Designing a nanobody against a polymer-forming cytoskeletal protein

A leucine on a β-strand, two places along from a glutamate, marks the site considered here, whose loops are rich in glycine and acidic residues. The target is a polymer-forming cytoskeletal protein from Stappiaceae, possibly just one domain of it, and the binder is a 118-residue nanobody.

Target sequence: MKEFNGVSSSHYIADEDMDFHGIAEAGLTIRRGVTVNLHGILQGPVIVEPDASLTVFGLIEGEIDDRGGKIVVHGLTDKDAGENITP

Starting nanobody: QVQLVESGGGLVQPGGSLRLSCVDSRSILSSSVGNWYRQAPGKERELVAALFPSGKALYADSVKGRFTISRDNAKNTVYLQMRDLKPEDTAVYYCNLFDLREGTYPPWGQGTQVTVSS

Backbone model:
């Protein structure tokens, strides 16, 4: 599987199956039929296209827009859909 | 070399409280996600709580309303306040700081044992 271990300051497009270990600071789109295993951190919107698969072991801070994919969460996600909560 | 030191664990009765601390000798907490994990015997290590530099906190469903993650940047410390502890919270608790500027995970510390039994 492809691995990403860096920091993306722009919206990341996953167009092939991958293990994501880095940071997406401006969200991520998983293209149709693509499988992503997230071990890193996604900030901003996450778009799951039809037949895409997302397994979360890491963190998602932001809205998840499921457009007909499969999402399994073992890590942590923001269930308040895009709210920025200041302590 | 990064050195993370977890402390504050112990033996408590069900319903009790503990406050865990994680101290990092580097001054990077203000740019890092502070994370707490736990690992029970025979189980995989799991994320329990995370605190972003923005102040946004994320929690596992199993601990929501009972655990609170916080930070004190002046002391380079991340805290996990645990309340209403249950036997299923028994685990070794680990922290780490994930520096958002560098995108790398530090080595794990030794952790701190939390045991909840009557």
């Amino acid at each position: 599987m492809k691995e990403f271990n860096g920091v993306s300051s722009s919206h990341y497009i996953a167009d092939e199956d991958m293990d994501f270990h880095g940071i997406a600071e401006a969200g991520l789109t998983i293209r149709r039929g693509v499988t992503v295993n997230l071990h890193g951190i996604l900030q901003g919107p996450v778009i799951v296209e039809p037949d895409a698969s997302l397994t979360v072991f890491g963190l998602i801070e932001g809205e998840i827009d499921d457009r007909g994919g499969k999402i399994v969460v073992h890590g942590l996600t923001d269930k308040d859909a895009g709210e920025n909560i200041t302590p | 070399q990064v050195q993370l030191v977890e402390s504050g664990g112990g033996l408590v009765q069900p319903g009790g409280s503990l406050r865990l601390s994680c101290v990092d000798s580097r001054s990077i907490l203000s740019s890092s996600v502070g994370n707490w994990y736990r690992q029970a015997p025979g189980k995989e290590r799991e994320l329990v709580a995370a605190l972003f530099p923005s102040g946004k906190a994320l929690y596992a469903d199993s601990v929501k309303g009972r655990f609170t993650i916080s930070r004190d940047n002046a002391k380079n410390t991340v805290y996990l306040q645990m309340r209403d502890l249950k036997p299923e919270d028994t685990a070794v608790y680990y922290c780490n700081l994930f520096d958002l500027r560098e995108g790398t995970y530090p080595p794990w510390g030794q952790g701190t044992q939390v045991t909840v039994s009557s």

Structures and outcomes alike are computed rather than measured, with each substitution judged by its predicted effect on the interface. Numbering runs sequentially along each chain, without an antibody scheme. Every substitution is in the binder, and each candidate is built from and compared with the running best, initially the starting nanobody.

1. What do K56→V and L58→Y do together in CDR2? The candidate is expected to be a weaker binder. It gives up a positive charge and trades a leucine for a larger aromatic ring. Neither it nor the starting nanobody is placed reliably on the target, so contacts cannot explain the loss.

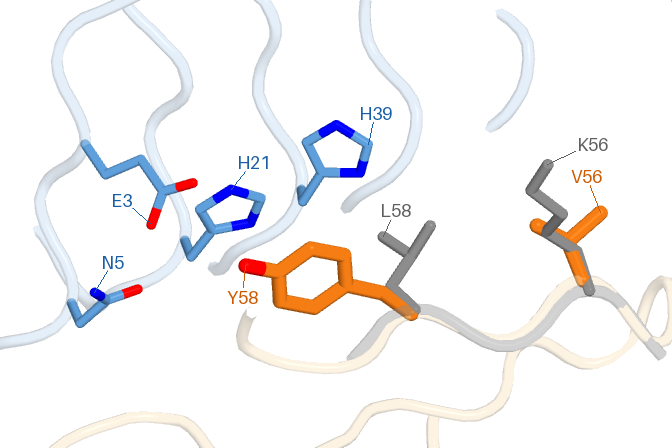
K56→V and L58→Y near target E3, N5, H21 and H39, with the old binder laid onto the new pose, old side chains in gray, new ones in orange and target residues in blue. Throughout, dashed lines are the polar contacts of just the one model drawn; the description keeps to bonds found in a majority of the models.

2. How does R101→E, a charge reversal in CDR3, fare? Predicted binding is about the same. The nanobody's placement remains uncertain, and the substitution is not kept.

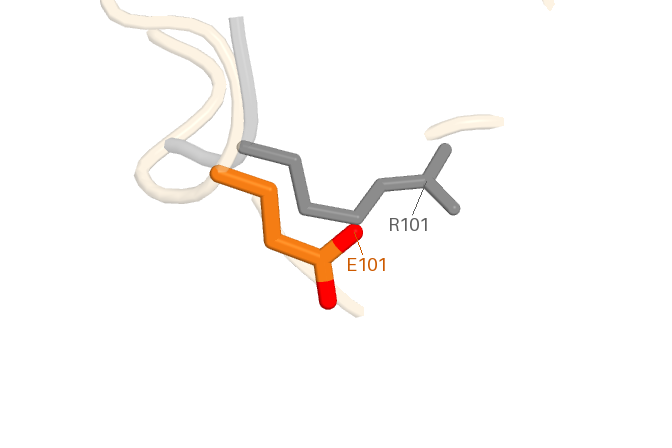
R101→E, with no target residue near enough to draw.

3. What about K56→S with L58→I in CDR2? A weaker binder is expected. Serine is short and uncharged, while isoleucine branches closer to the backbone than leucine. Without a dependable pose or separate tests, the cost cannot be assigned to either.

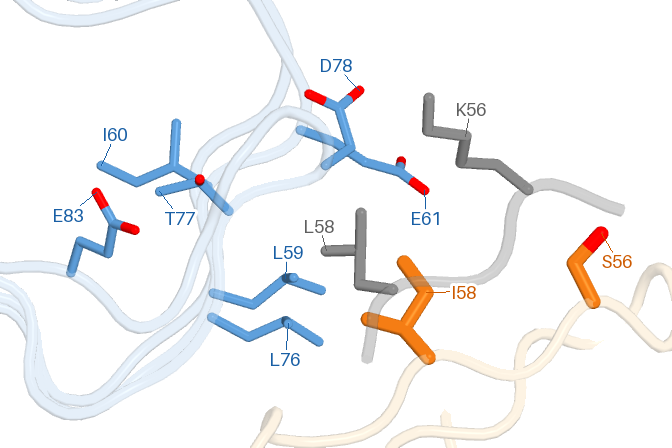
K56→S and L58→I near target L59, E61, L76, T77 and D78.

4. What follows from Y59→A in CDR2 with L100→I and G103→A in CDR3? This candidate is also expected to be a weaker binder. It removes a ring, reshapes a hydrophobic side chain and restricts a flexible backbone position, but the complex is too uncertain to show which matters.

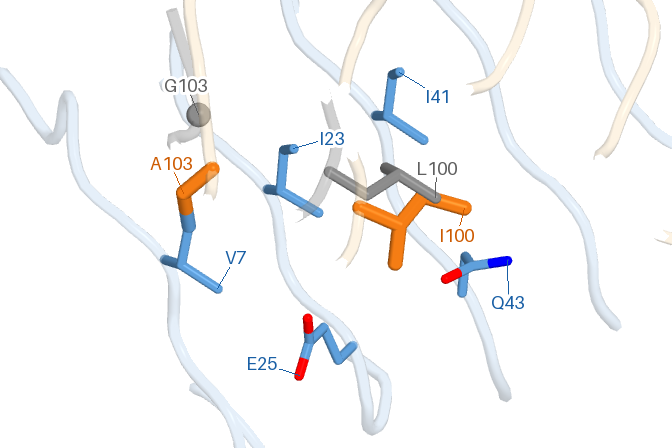
L100→I and G103→A near target V7, I23, E25, I41 and Q43.

5. How does G55→S in CDR2 combine with L100→I in CDR3? The pair is expected to make a weaker binder. L100→I has now appeared in two losses, though never alone, and there are no trustworthy contacts to implicate it.

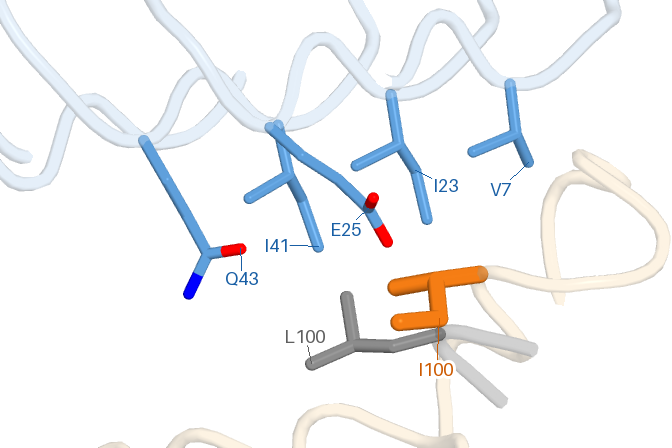
L100→I near target V7, I23, E25, I41 and Q43.

6. What does F52→L do in CDR2? The prediction is a weaker binder. Leucine stays hydrophobic but lacks the flat ring, so size or shape may count here, although the binding geometry is unresolved.

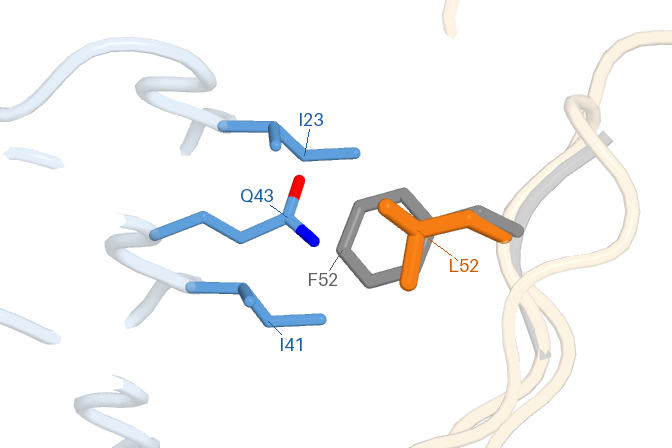
F52→L near target I23, I41 and Q43, with the old binder laid onto the new pose.

7. And G103→S in CDR3? It too is expected to give a weaker binder. Glycine allows backbone conformations that serine disfavors, which may matter to this loop, but no reliable pose supports the idea.

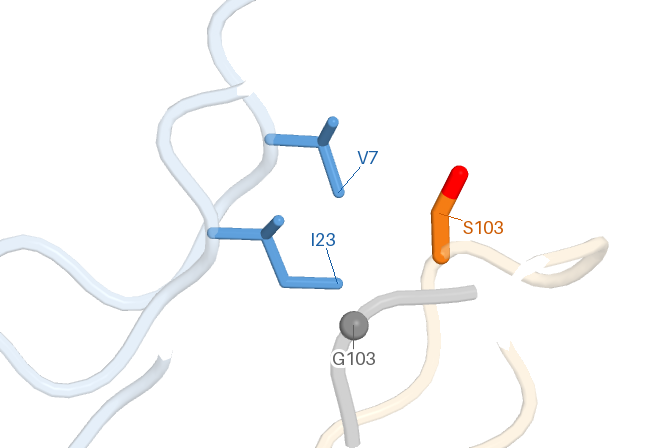
G103→S near target V7 and I23.

8. What happens when L100→F puts a ring into CDR3? The result is expected to be a weaker binder. Extra hydrophobic bulk apparently does not help at this position, and the uncertain placement leaves the reason open.

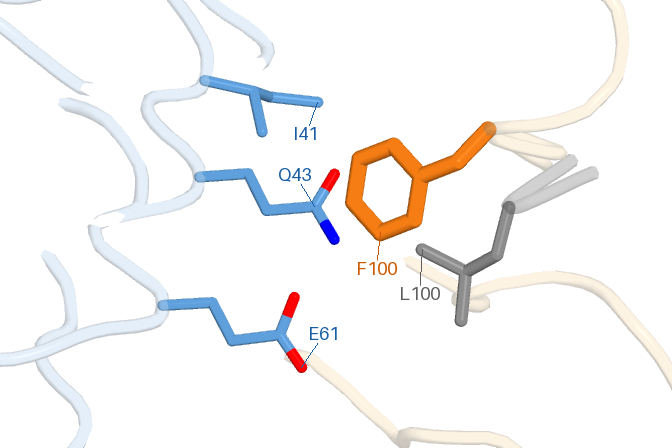
L100→F near target I41, Q43 and E61, with the old binder laid onto the new pose.

9. How does CDR2 take F52→I? Again, a weaker binder is expected. The pose is still unsettled, but both aliphatic replacements fall short of phenylalanine, suggesting that its ring is useful. The starting nanobody remains the running best.

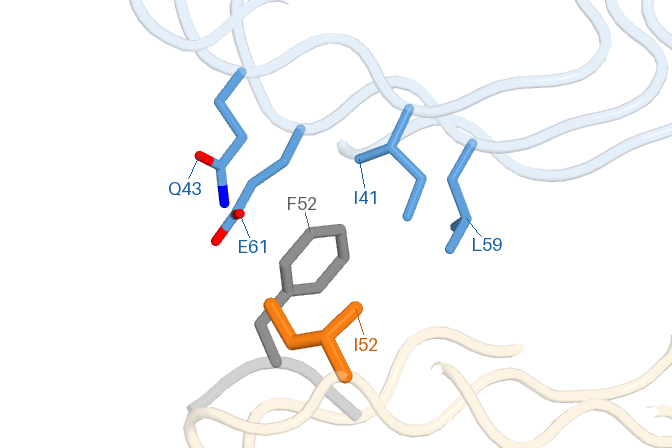
F52→I near target I41, Q43, L59 and E61.

10. What comes of Y59→F in CDR2 with R101→E and T104→R in CDR3? This candidate is expected to be a stronger binder and becomes the running best. The nanobody now takes a credible pose, in which its F59 forms a backbone-to-backbone hydrogen bond with target D80 and rests against target G82 and N84. Binder E101 only grazes target V7, and binder R104 has no lasting contact. Dropping the tyrosine hydroxyl may help the ring fit, but no substitution can take sole credit, and R101→E alone made little difference.

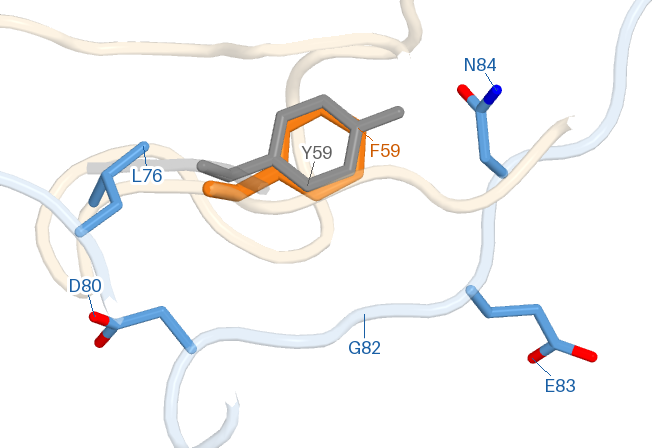
Y59→F near target L76, D80, G82, E83 and N84.

11. What is the effect of L58→V in CDR2 with L100→Y in CDR3? A much weaker binder is expected. In the running best, binder L58 lies against target L76, T77, D80 and A81, while binder L100 brushes target V7, I23, E25 and I41. With the substitutions, the pose becomes uncertain again. Valine may be too short, tyrosine too bulky, or both.

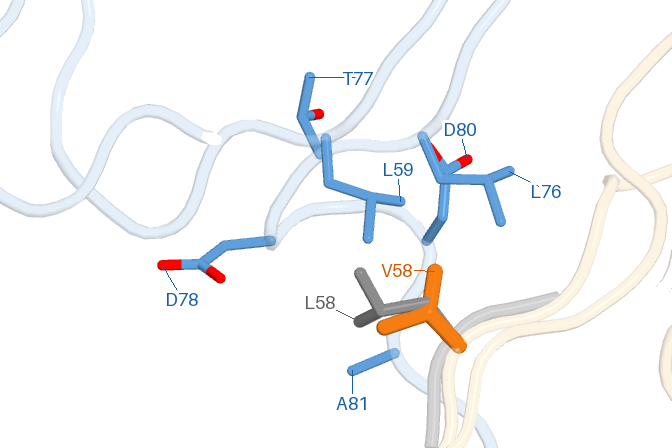
L58→V near target L76, T77, D80 and A81, with the candidate laid onto the earlier pose.

12. How do S31→I in CDR1 and E102→Q in CDR3 fare? Together they are expected to make a stronger binder, and both carry forward. Binder position 31 has no consistent contact before or after, and position 102 skims target G6 and V7 either way. Removing a negative charge may suit this acidic target, but the contacts do not explain the gain.

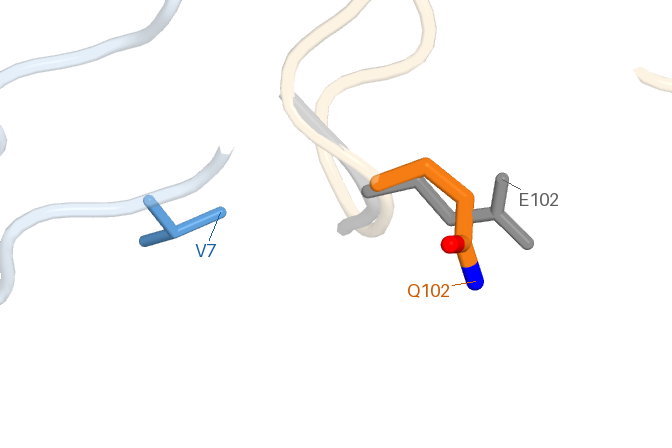
E102→Q near target V7.

13. What does L58→F do in CDR2? The candidate is expected to be a much weaker binder. The ring keeps leucine's contacts with target D80 and A81 but exchanges target L76 for L59. Binder L47 gains target G58, yet binder A50 leaves target L59, binder F52 leaves target E61, and binder K56 loses its salt bridge to target D78. The larger side chain seems to unsettle its neighbors.

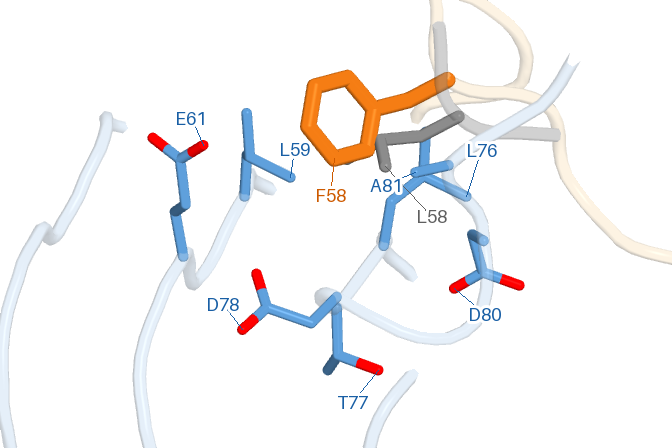
L58→F near target L59, E61, L76, D78, D80 and A81.

14. What about P106→A in CDR3? A stronger binder is expected, and this becomes the running best. Neither side chain touches the target steadily. However, the adjacent binder Y105 now leans on target H39 and hydrogen-bonds to its backbone, and binder L58 picks up target T77. Releasing proline's backbone constraint plausibly lets the loop settle better.

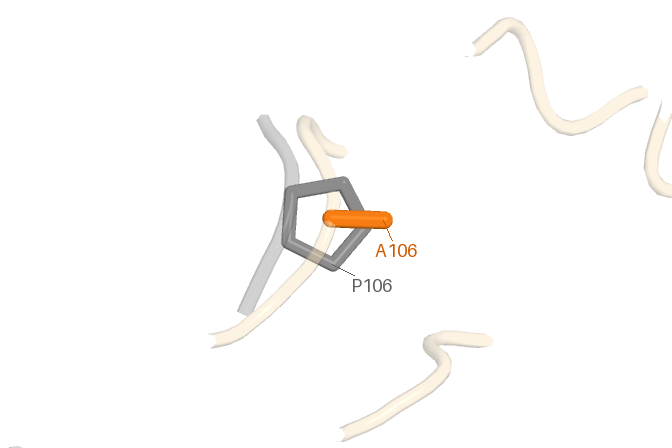
P106→A, with no target residue near enough to draw.

15. How does A50→Y fare in CDR2? It is expected to yield a far weaker binder. The alanine's methyl group sits against target L59, whereas the tyrosine version cannot be placed with confidence. There is probably too little room for a ring.

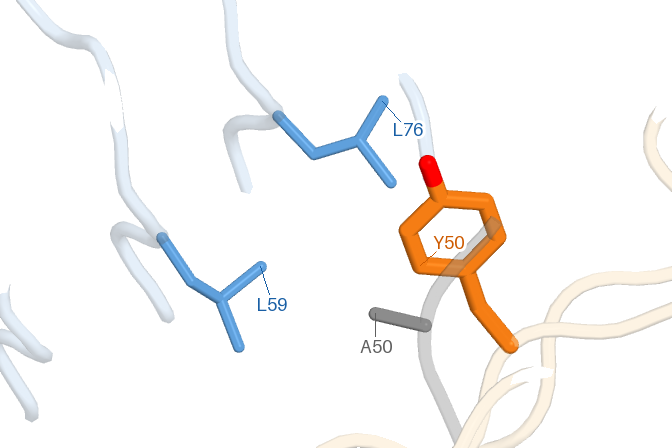
A50→Y near target L59 and L76.

16. What follows from F59→N in CDR2 with F98→H and Y105→S in CDR3? The prediction is a much weaker binder. Beforehand, binder F59 meets target D80, G82 and N84, binder F98 covers target G22, I23 and I41, and binder Y105 holds target H39. No dependable pose survives these smaller, more polar replacements. Lost packing is a likely cause, though their shares cannot be separated.

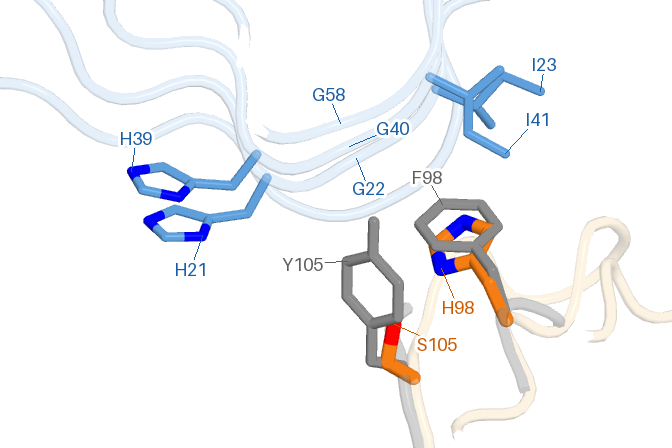
F98→H and Y105→S near target G22, I23, H39 and I41, with the candidate laid onto the earlier pose.

17. How do A50→S and L58→F combine in CDR2? A much weaker binder is expected. Alanine's close contact with target L59 gives way to serine's glancing ones with target L59 and L76. Binder F58 keeps leucine's partners and adds target L59 and E61. Binder F52 shifts from target E61 to I41, binder K64 gains a hydrogen bond to the backbone of target K79, and binder T68 loses target N84. New contacts need not mean a better fit, and since L58→F was costly alone, serine's own effect is unclear.

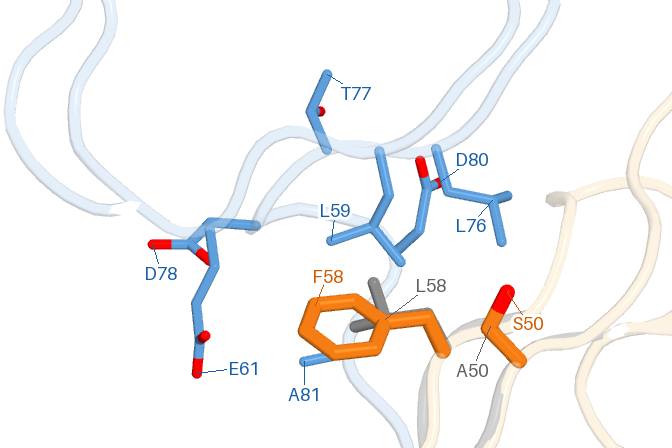
A50→S and L58→F near target L59, E61, L76, T77, D80 and A81.

18. What does F98→K do in CDR3? This candidate is expected to be a far weaker binder. Phenylalanine lies on a nonpolar patch formed by target G22, I23 and I41, and with lysine the placement becomes unreliable. The patch presumably offers nothing to repay burying a charge.

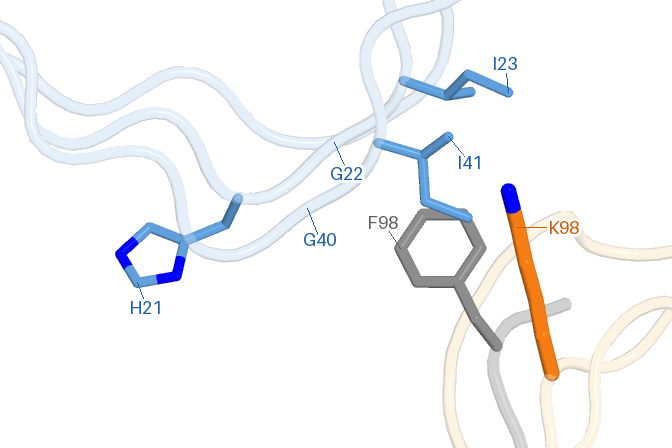
F98→K near target G22, I23 and I41, with the candidate laid onto the earlier pose.

19. How does CDR3 take L100→E? A much weaker binder is expected. Leucine only brushes target V7, I23, E25 and I41, but glutamate brings a negative charge close to that of target E25. Binder S54 gains a hydrogen bond to target E61, while binder K56 loses its salt bridge to that residue. Binder F98 and Y105 also lose their packing against target I41 and H39, respectively. Repulsion may be displacing the loop.

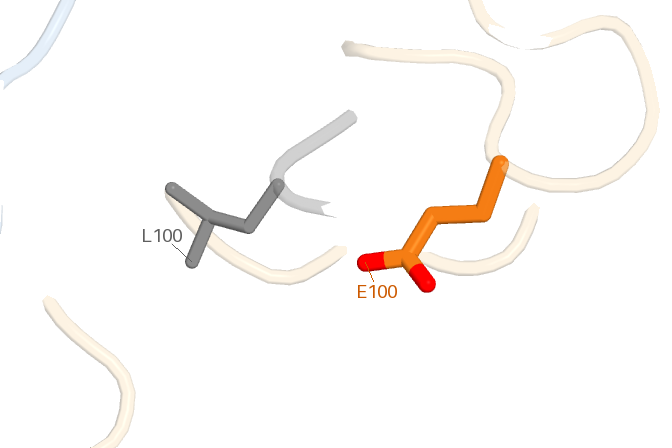
L100→E, with the old binder laid onto the new pose and no target residue near enough to draw.

The overall best is candidate 14, which carries S31→I, Y59→F, R101→E, E102→Q, T104→R and P106→A. It is expected to be a much stronger binder than the starting nanobody, although its interface is predicted with only moderate confidence.

Final nanobody: QVQLVESGGGLVQPGGSLRLSCVDSRSILSISVGNWYRQAPGKERELVAALFPSGKALFADSVKGRFTISRDNAKNTVYLQMRDLKPEDTAVYYCNLFDLEQGRYAPWGQGTQVTVSS

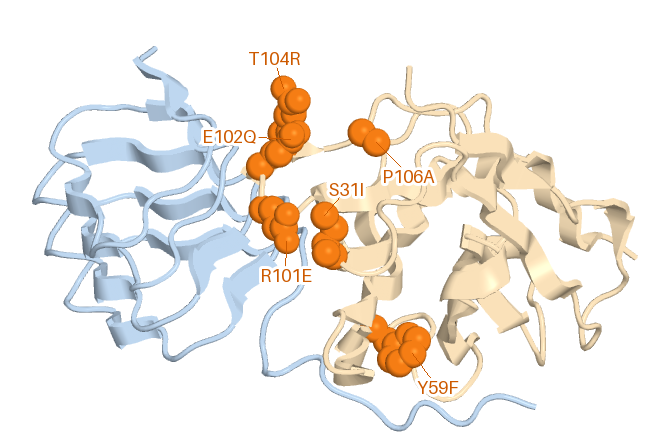
The whole final complex, with the target in pale blue, the binder in pale orange and side chains that differ from the start as orange spheres.

For this target, the predictions favor a closely fitted CDR2. That means a small binder A50 against target L59, an aromatic binder F52 over target L59 and E61, and a leucine at binder position 58 against target L76, T77, D80 and A81. Binder K56 supplies a positive charge for target E61 and D78, while the backbones of binder A57 and F59 pair with target G82 and D80. Framework residues add support, including binder L47 on target L59 and L76.

In CDR3, the predictions favor a nonpolar ring at binder position 98 over target G22, I23 and I41, glycine at 103 beside target G6, and tyrosine at 105 on target H39, followed by alanine in place of proline. They disfavor bulky rings at binder positions 50, 58 and 100, aliphatic replacements at 52, a positive charge at 98, and a negative charge at 100, next to target E25.